A minibinder against an actinomycete thioesterase family protein

The target, possibly a single domain of the full protein: MIIEKRFQGPDGSGNGGYVAGLLAGRLSTDTVTVTLRRPPPLDTELRVTVEDERGLSARLWHGETLIAEALAGAIVVPPAPAVPYEAAVEAARGYLGVDDHPFPRCFVCGTDRRPGDALRLMPGPVADGTVAAPWTPSEEPGPELVWAALDCPGAWSFAEPGHGRPSVLGTMTAQVTGVPAAGERCVVVGLARTREGRKTHAATALYGADGRLLGRAEQIWIEVDPSRFAPPAASAAAEPETAAPAGGDAPETRPSAEHCSSAS

The starting binder, a helical design of 83 residues: SDLDIMLVKMKAEILKHEIEENKNPERIREKIKRLIINVKEDLEPDDPLVRKILKKAEEAEKEEDLEIKIEKAKELIKLVDKL

Here is the predicted structure of the unmutated complex.
């Protein structure tokens, strides 16, 4: 498995939802939980191991380093509610990522990407910790692109002006029941659920043009130290091992320093 | 598409806000650089208005005199409003 640079999240690493979707495709279950342990490297040979003979678990490796794990999962809460396409277009006018985007070349939500080359989702505020982005795929996407579309809108559902402290995707549990057609006017919804210290629970959902639910996810986002995204000369930032960044962490420094990630 | 034009207009509004609030030459240059990316990648390259926007954006981005840079950036914003 190779993650092409096209599918980056933060510079130098794969988009978490896209990589999760590729790994989830190795399982035989409808609901998959993917935990992201390390930034997935780009343009690099990665090894997939299927850990269960029934296709209920898989792991993604870079040499001996565990990048991600996929397990059969469950979702027991209602999905993020539908938003009409026209309301999503209007909401996109308030997209906070238009200014000082933390990951401007992200395949999913980066504004420094060409429309035919990336998803270019612009999740803007609707109400009550809810964001929505219009999405009209130019071609029929595979399930891995639905997983990608279900990623970043979760983070934008709890984003603040000026972006605050960055968060990375730690865990995503998703169900993908269909893919949109080429030219189909879809909506991706993001919903903030709860915050527990450095962890934020969010949900995402993809609705087709007729309002049918094509996919949904439940997510855990992990707040990280802003110094991880400092210029290359700044090498003092510590990498918490319990905060496995999903495509959001590509520091110039070695991730060798340990610290408690949940000092509340 | 209409969303592509909307994004360019939103970035021009961000540039307008930077000029009005802070007048930081490095931030103004950075906002123009981000706008240039979308003008080049998202809009029709053969459109005479798009070519004029791109030319003005490149002139404003390269300008080293802050007051002249601001004047060129204001002209750029007016051109973007015509999209």
């Amino acid at each position: 498995m190779i993650i092409e640079k096209r599918f980056q999240g933060p510079d130098g690493s794969g988009n978490g939802g896209y990589v999760a979707g590729l790994l989830a495709g190795r399982l035989s279950t409808d609901t998959v939980t993917v935990t992201l342990r390390r930034p997935p490297p780009l343009d690099t040979e990665l090894r997939v191991t299927v850990e269960d003979e029934r296709g209920l678990s898989a792991r993604l490796w870079h040499g001996e380093t565990l990048i991600a794990e996929a397990l059969a999962g469950a979702i027991v809460v209602p999905p993020a509610p539908a938003v009409p396409y026209e309301a999503a277009v209007e909401a996109a006018r308030g997209y906070l990522g238009v200014d000082d985007h933390p990951f401007p070349r992200c395949f999913v939500c980066g504004t420094d990407r060409r429309p035919g080359d990336a998803l270019r989702l612009m999740p803007g505020p609707v109400a009550d910790g809810t964001v929505a982005a219009p999405w009209t795929p130019s071609e029929e996407p595979g399930p891995e692109l639905v997983w990608a579309a279900l990623d970043c809108p979760g983070a934008w559902s709890f984003a603040e002006p000026g972006h605050g402290r960055p968060s990375v995707l730690g865990t995503m549990t998703a169900q993908v029941t269909g893919v949109p057609a080429a030219g189909e006017r879809c909506v991706v919804v993001g919903l903030a659920r709860t915050r527990e210290g450095r962890k934020t629970h969010a949900a995402t959902a993809l609705y087709g043009a007729d309002g049918r639910l094509l996919g949904r996810a439940e997510q855990i986002w992990i707040e990280v130290d802003p110094s991880r995204f400092a210029p290359p000369a700044a090498s003092a930032a510590a990498e918490p091992e319990t905060a496995a960044p999903a495509g959001g962490d590509a520091p110039e420094t070695r991730p060798s320093a340990e610290h408690c990630s949940s000092a509340s | 598409s209409d969303l592509d034009i909307m994004l360019v207009k939103m970035k021009a509004e961000i540039l307008k806000h930077e000029i009005e609030e802070n007048k930081n030459p490095e931030r103004i240059r950075e906002k123009i650089k981000r706008l240039i990316i979308n003008v080049k990648e998202d809009l029709e390259p053969d459109d005479p208005l798009v070519r004029k926007i791109l030319k003005k954006a490149e002139e404003a981005e390269k300008e080293e005199d802050l007051e002249i840079k601001i004047e060129k950036a204001k002209e750029l914003i007016k051109l973007v409003d015509k999209l």

The site combined a helical patch of the target (Val89, Ala92, Arg93), Pro134 on a strand, and mostly loop segments bearing Val98 to Asp100, Thr111 to Pro115, Arg120 and Met122. The binder's first helix laid Leu3, Met6, Leu7, Met10 and Ile14 on the site, while its second brought mainly charged side chains to the loops. All structures and outcomes here were computed, with effects judged by comparing predicted interfaces, and none was measured. Each candidate was built from and compared with the reference, the best design up to that point.

M6R+M10E was predicted to be severely damaging. In the first helix, binder Met6 had rested against target Ala92 and Arg93, and Met10 against Arg93 and Val98. The candidate could not be placed reliably, so its contacts were unknown. Two charges may have been a poor substitute for flexible, nonpolar side chains on this patch.

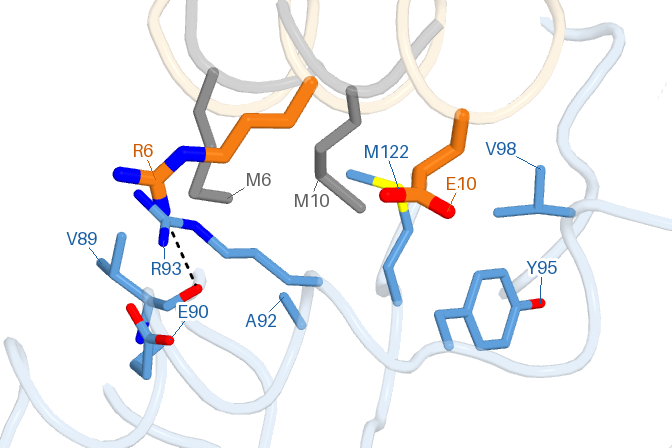
M6R+M10E near target Ala92, Arg93 and Val98, with old side chains in gray, new ones in orange and target residues in blue. Throughout, dashed lines are the polar contacts of just the one model drawn; the discussion ignores those that don't recur across predictions.

H17K+E58F came out ahead in the prediction and became the reference. Neither binder position, 17 in the first helix or 58 in the third, held a lasting contact with the target before or after. The contacts did not explain the gain.

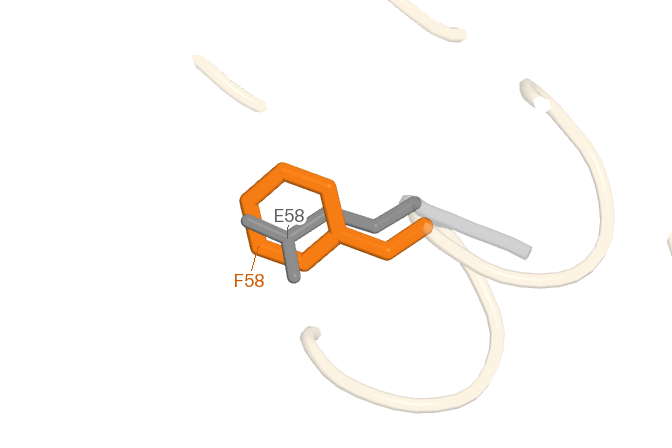
E58F, with no target residue near enough to be drawn.

I14E+R34F fell far behind in the prediction. Binder Ile14 had leaned on target Val98 and Asp99, while Arg34, in the second helix, had formed a salt bridge with target Asp112 near the like charge of Arg105. No dependable pose emerged. A glutamate beside Asp99 could have been repelled, and phenylalanine may have suited the charged loops poorly.

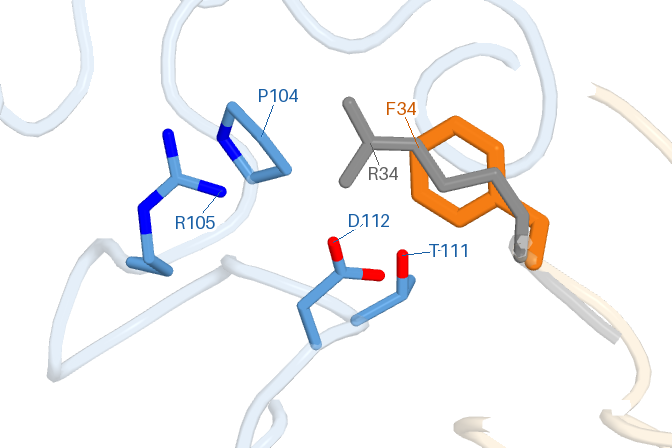
R34F laid onto the earlier design's pose, with target Pro104, Arg105, Thr111 and Asp112.

M6R+I37Q was predicted to do heavy damage. Binder Arg6 hydrogen-bonded to the backbone of target Val89, but gave up methionine's contact with Ala92 and brought a positive charge up against Arg93. In the second helix, Gln37 only grazed target Asp112, where isoleucine had sat snugly. Repulsion, looser packing or both could have been responsible.

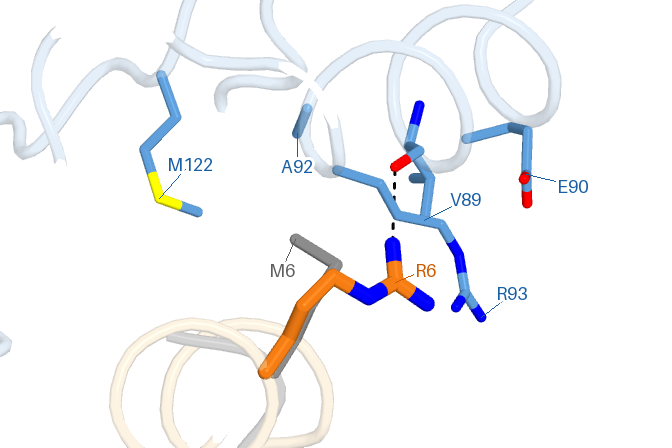
M6R beside target Val89, Ala92 and Arg93.

With K11R+E41D, the prediction put the candidate behind the reference. Binder Arg11 kept lysine's contacts with target Val98, Thr111 and Asp112 and added a hydrogen bond to the Val98 backbone. Asp41, like the glutamate before it, formed a salt bridge with target Arg114. The pose shifted, perhaps to accommodate the altered side-chain lengths, but the contacts showed no obvious loss.

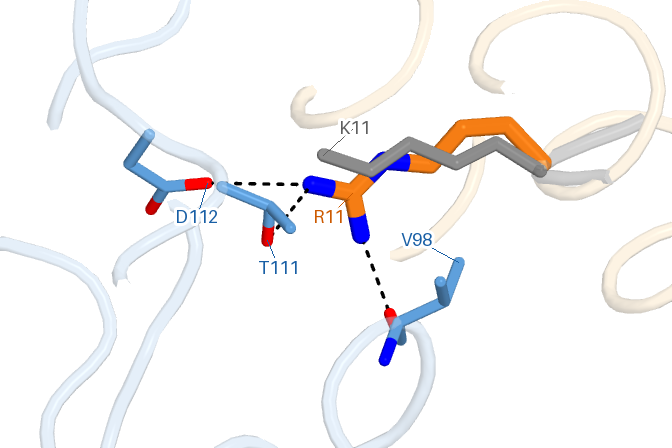
K11R with target Val98, Thr111 and Asp112, the old binder laid onto the new pose.

L7M+K11Y was predicted to be strongly damaging and yielded no trustworthy placement. Binder Leu7 had nestled among target Val98, Thr111 and Met122, with Lys11 a helical turn away, hydrogen-bonding to Thr111 and pairing with Asp112. A differently shaped side chain at 7 or a bulky ring at 11 may have disturbed this fit.

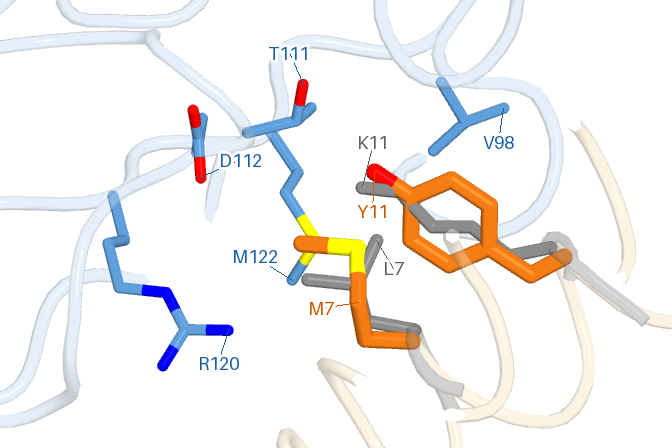
L7M+K11Y among target Val98, Thr111, Asp112 and Met122.

M6R+M10R+E41A also came out far behind in the prediction. Binder Arg6 again sat near the like charge of target Arg93. Arg10 still touched Val98 and hydrogen-bonded to the backbones of Arg93 and Tyr95, while Ala41 touched Arg114 without a salt bridge. Binder Leu3, Leu7 and Asp42 lost contact with target Pro134, Met122 and Pro115, respectively, suggesting that the new hydrogen bonds did not make up for poorer seating.

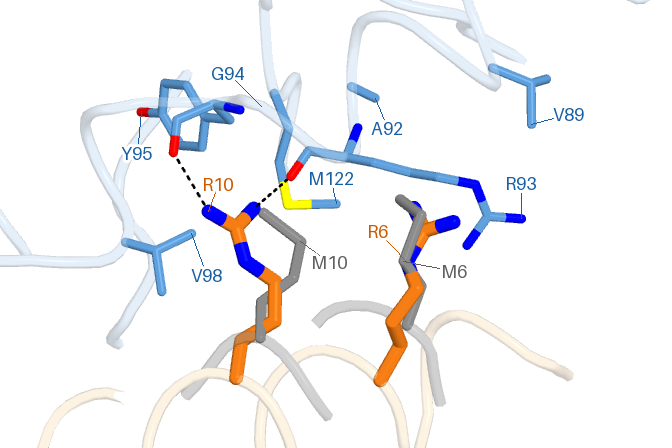
M6R and M10R around target Ala92, Arg93, Tyr95 and Val98.

The prediction for L7I+K31R was one of substantial damage. Binder Ile7 retained target Met122 but no longer reached Val98 or Thr111. In the second helix, Arg31 preserved lysine's salt bridges to target Asp99 and Asp100. Position 7 was thus the likelier cause, since isoleucine branches closer to the backbone and fills space differently, though the swap was never tested alone.

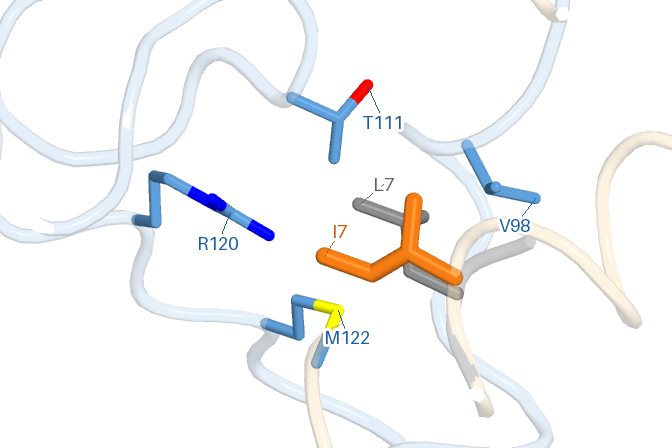
L7I with target Val98, Thr111, Arg120 and Met122.

E41L+D42S was predicted to be advantageous, and both second-helix swaps were carried forward. Binder Leu41 gave up the salt bridge to target Arg114 but lay along Asp112, Arg113 and Arg114. Ser42 replaced a contact with target Pro115 and a salt bridge to Arg120 with a hydrogen bond to Arg120. Binder Lys11 traded its Asp112 salt bridge for a hydrogen bond to the Val98 backbone, and Asn38 switched from the Thr111 backbone to Asp112. Charged residues also have nonpolar carbons, and covering more of these may have outweighed the lost ion pairs.

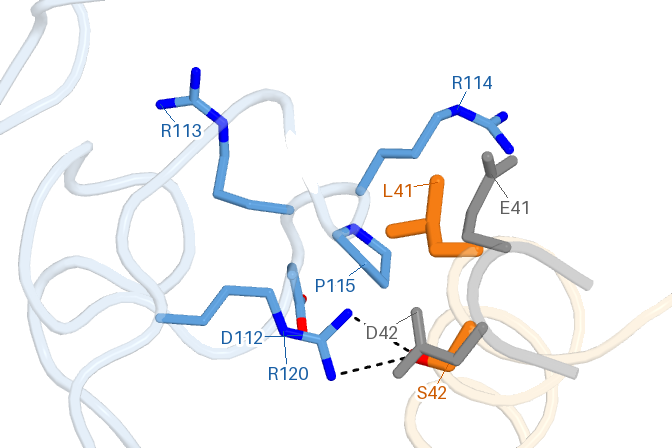
E41L+D42S along target Asp112 to Pro115 and Arg120.

L3Y+K11H was predicted to be tolerated, finishing about level, so the reference stayed. Binder Leu3 had touched target Val89 and Pro134. Tyr3 kept Pro134, added Met122 and hydrogen-bonded to the backbones of Arg120 and Met122. His11 still touched target Val98 but lost lysine's hydrogen bonds to it and to Thr111. Gains and losses may have cancelled.

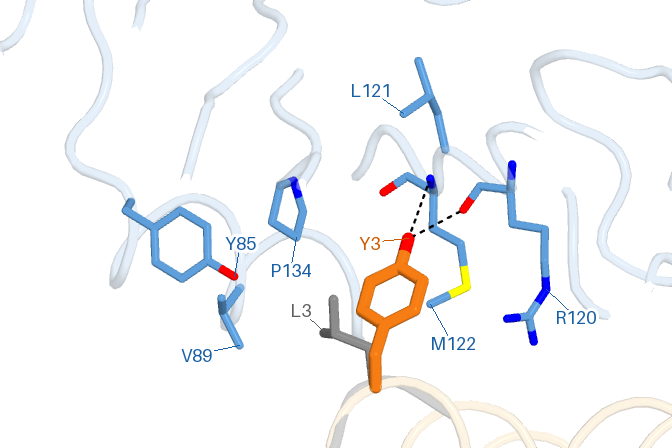
L3Y among target Val89, Arg120, Met122 and Pro134.

K11R+L41I came out behind in the prediction. Binder Arg11 kept lysine's contacts and restored the salt bridge to target Asp112, and Ile41 touched the same loop residues as leucine. However, binder Leu7 moved from target Met122 to Val98, Asn38 returned from Asp112 to the Thr111 backbone, and Ser42 lost its hydrogen bond to Arg120. The extra salt bridge apparently did not offset these rearrangements.

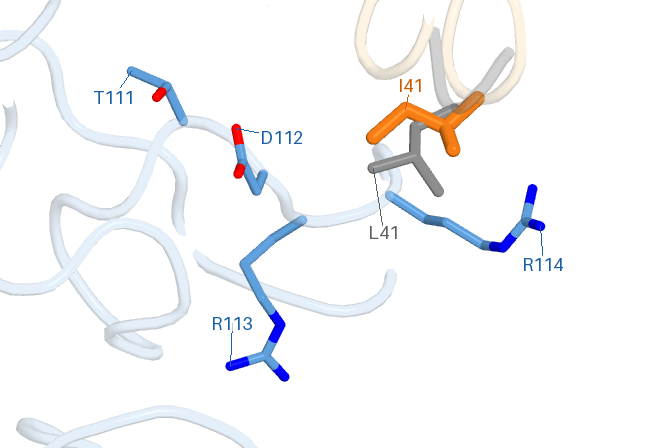
L41I against target Asp112, Arg113 and Arg114.

For L3Y+K11E, the predicted damage was large. Binder Tyr3 made the same contacts as before, and Glu11, like histidine, only touched target Val98. Binder Asn38 also lost its hydrogen bond to Asp112. This candidate differed from the tolerated L3Y+K11H solely at position 11, which singled out the glutamate. Its negative charge was probably unwelcome near the target's aspartates.

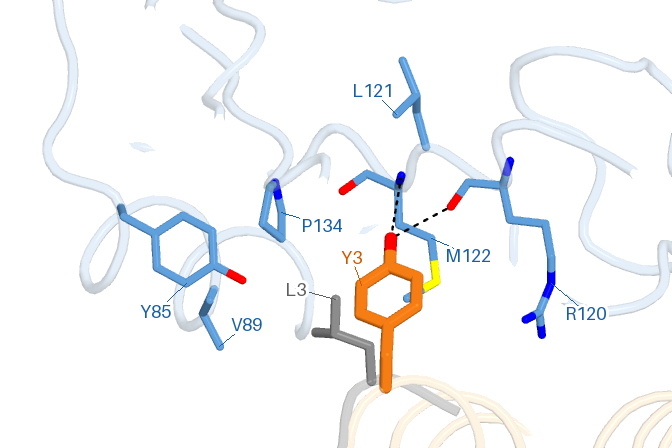
L3Y with target Tyr85, Val89, Arg120, Met122 and Pro134.

K31Y+N38E trailed far behind in the prediction. Binder Tyr31 touched and hydrogen-bonded to target Asp99, but could not replace lysine's salt bridges to Asp99 and Asp100. Glu38 exchanged the hydrogen bond to target Asp112 for a salt bridge with Arg120, and binder Lys11 lost its hydrogen bonds. Removing a positive charge and adding a negative one may have suited these acidic loops badly.

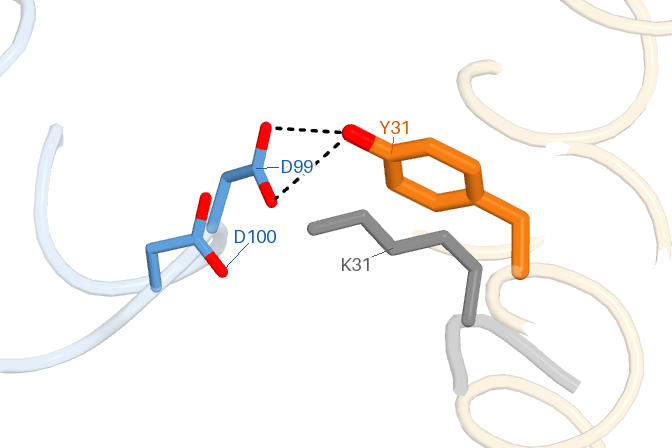
K31Y beside target Asp99 and Asp100.

D4E+L41Q was predicted to be damaging. Early in the first helix, binder Glu4 reproduced aspartate's contact with target Pro115 and salt bridge to Arg120. Gln41 hydrogen-bonded to the target's Arg113 backbone and still touched Arg113 and Arg114, but both it and binder Asn38 lost hold of Asp112. Reduced nonpolar coverage of the loop was a plausible cause.

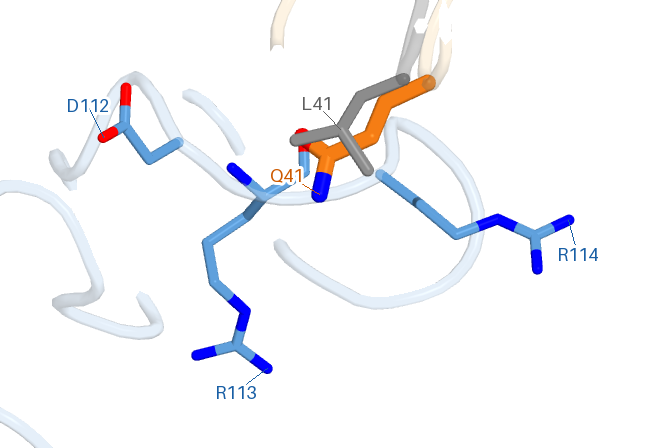
L41Q by target Asp112, Arg113 and Arg114.

I14V+E30S+R34Q came out ahead in the prediction and replaced the reference. Binder Val14 kept contact with target Asp99 but not Val98, and Ser30 brushed Asp100, where glutamate had made no steady contact. Gln34 gave up the Asp112 salt bridge, removed the like charge near target Arg105, and hydrogen-bonded to both the backbone and side chain of Asp100. A neutral amide may have suited this mix of charges, and dropping Glu30 may have eased repulsion from Asp100, but no swap was isolated.

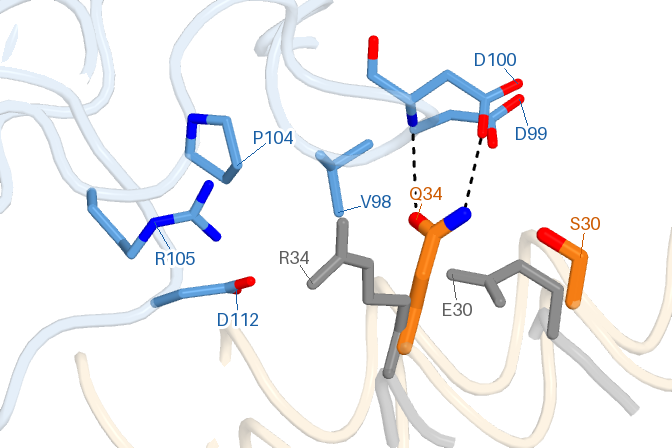
R34Q and E30S near target Asp100, Arg105 and Asp112.

This candidate was the best overall, carrying I14V+H17K+E30S+R34Q+E41L+D42S+E58F. It came out far ahead of the start in the prediction, with a confidently modelled interface.

The final sequence: SDLDIMLVKMKAEVLKKEIEENKNPERIRSKIKQLIINVKLSLEPDDPLVRKILKKAFEAEKEEDLEIKIEKAKELIKLVDKL

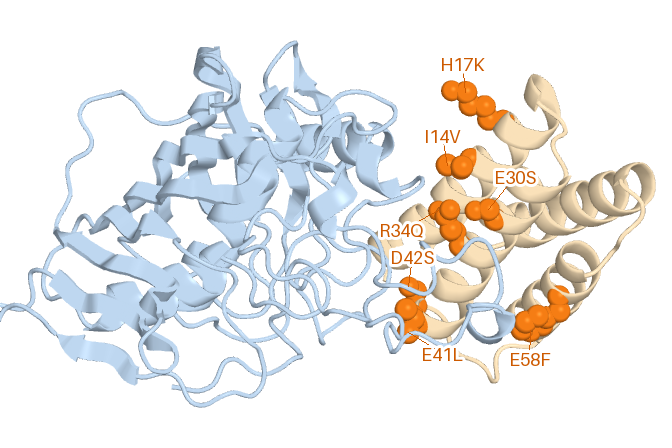
The whole final complex, with the target in pale blue, the binder in pale orange and side chains that differ from the start as orange spheres.

On the binder's first helix, the predictions favored nonpolar side chains: Met6 and Met10 around target Arg93, Leu7 at Thr111 and Met122, leucine or possibly tyrosine at 3 by Pro134, and valine at 14 by Asp99. Binder Asp4 paired with target Arg120, and Lys11 hydrogen-bonded to Val98 and Thr111. On the second helix, they favored Lys31 facing target Asp99 and Asp100, Ile37 at Asp112, Leu41 along Asp112 to Arg114, and neutral hydrogen-bonding residues at 34, 38 and 42.

The predictions disfavored glutamate at binder position 11 most directly. Candidates with charges at 6, 10 or 14, arginine at 11, or a replacement for Leu7 or Lys31 also fell behind, though always alongside other swaps. Overall, close packing and well-placed hydrogen bonds appeared to matter more on this target than additional salt bridges.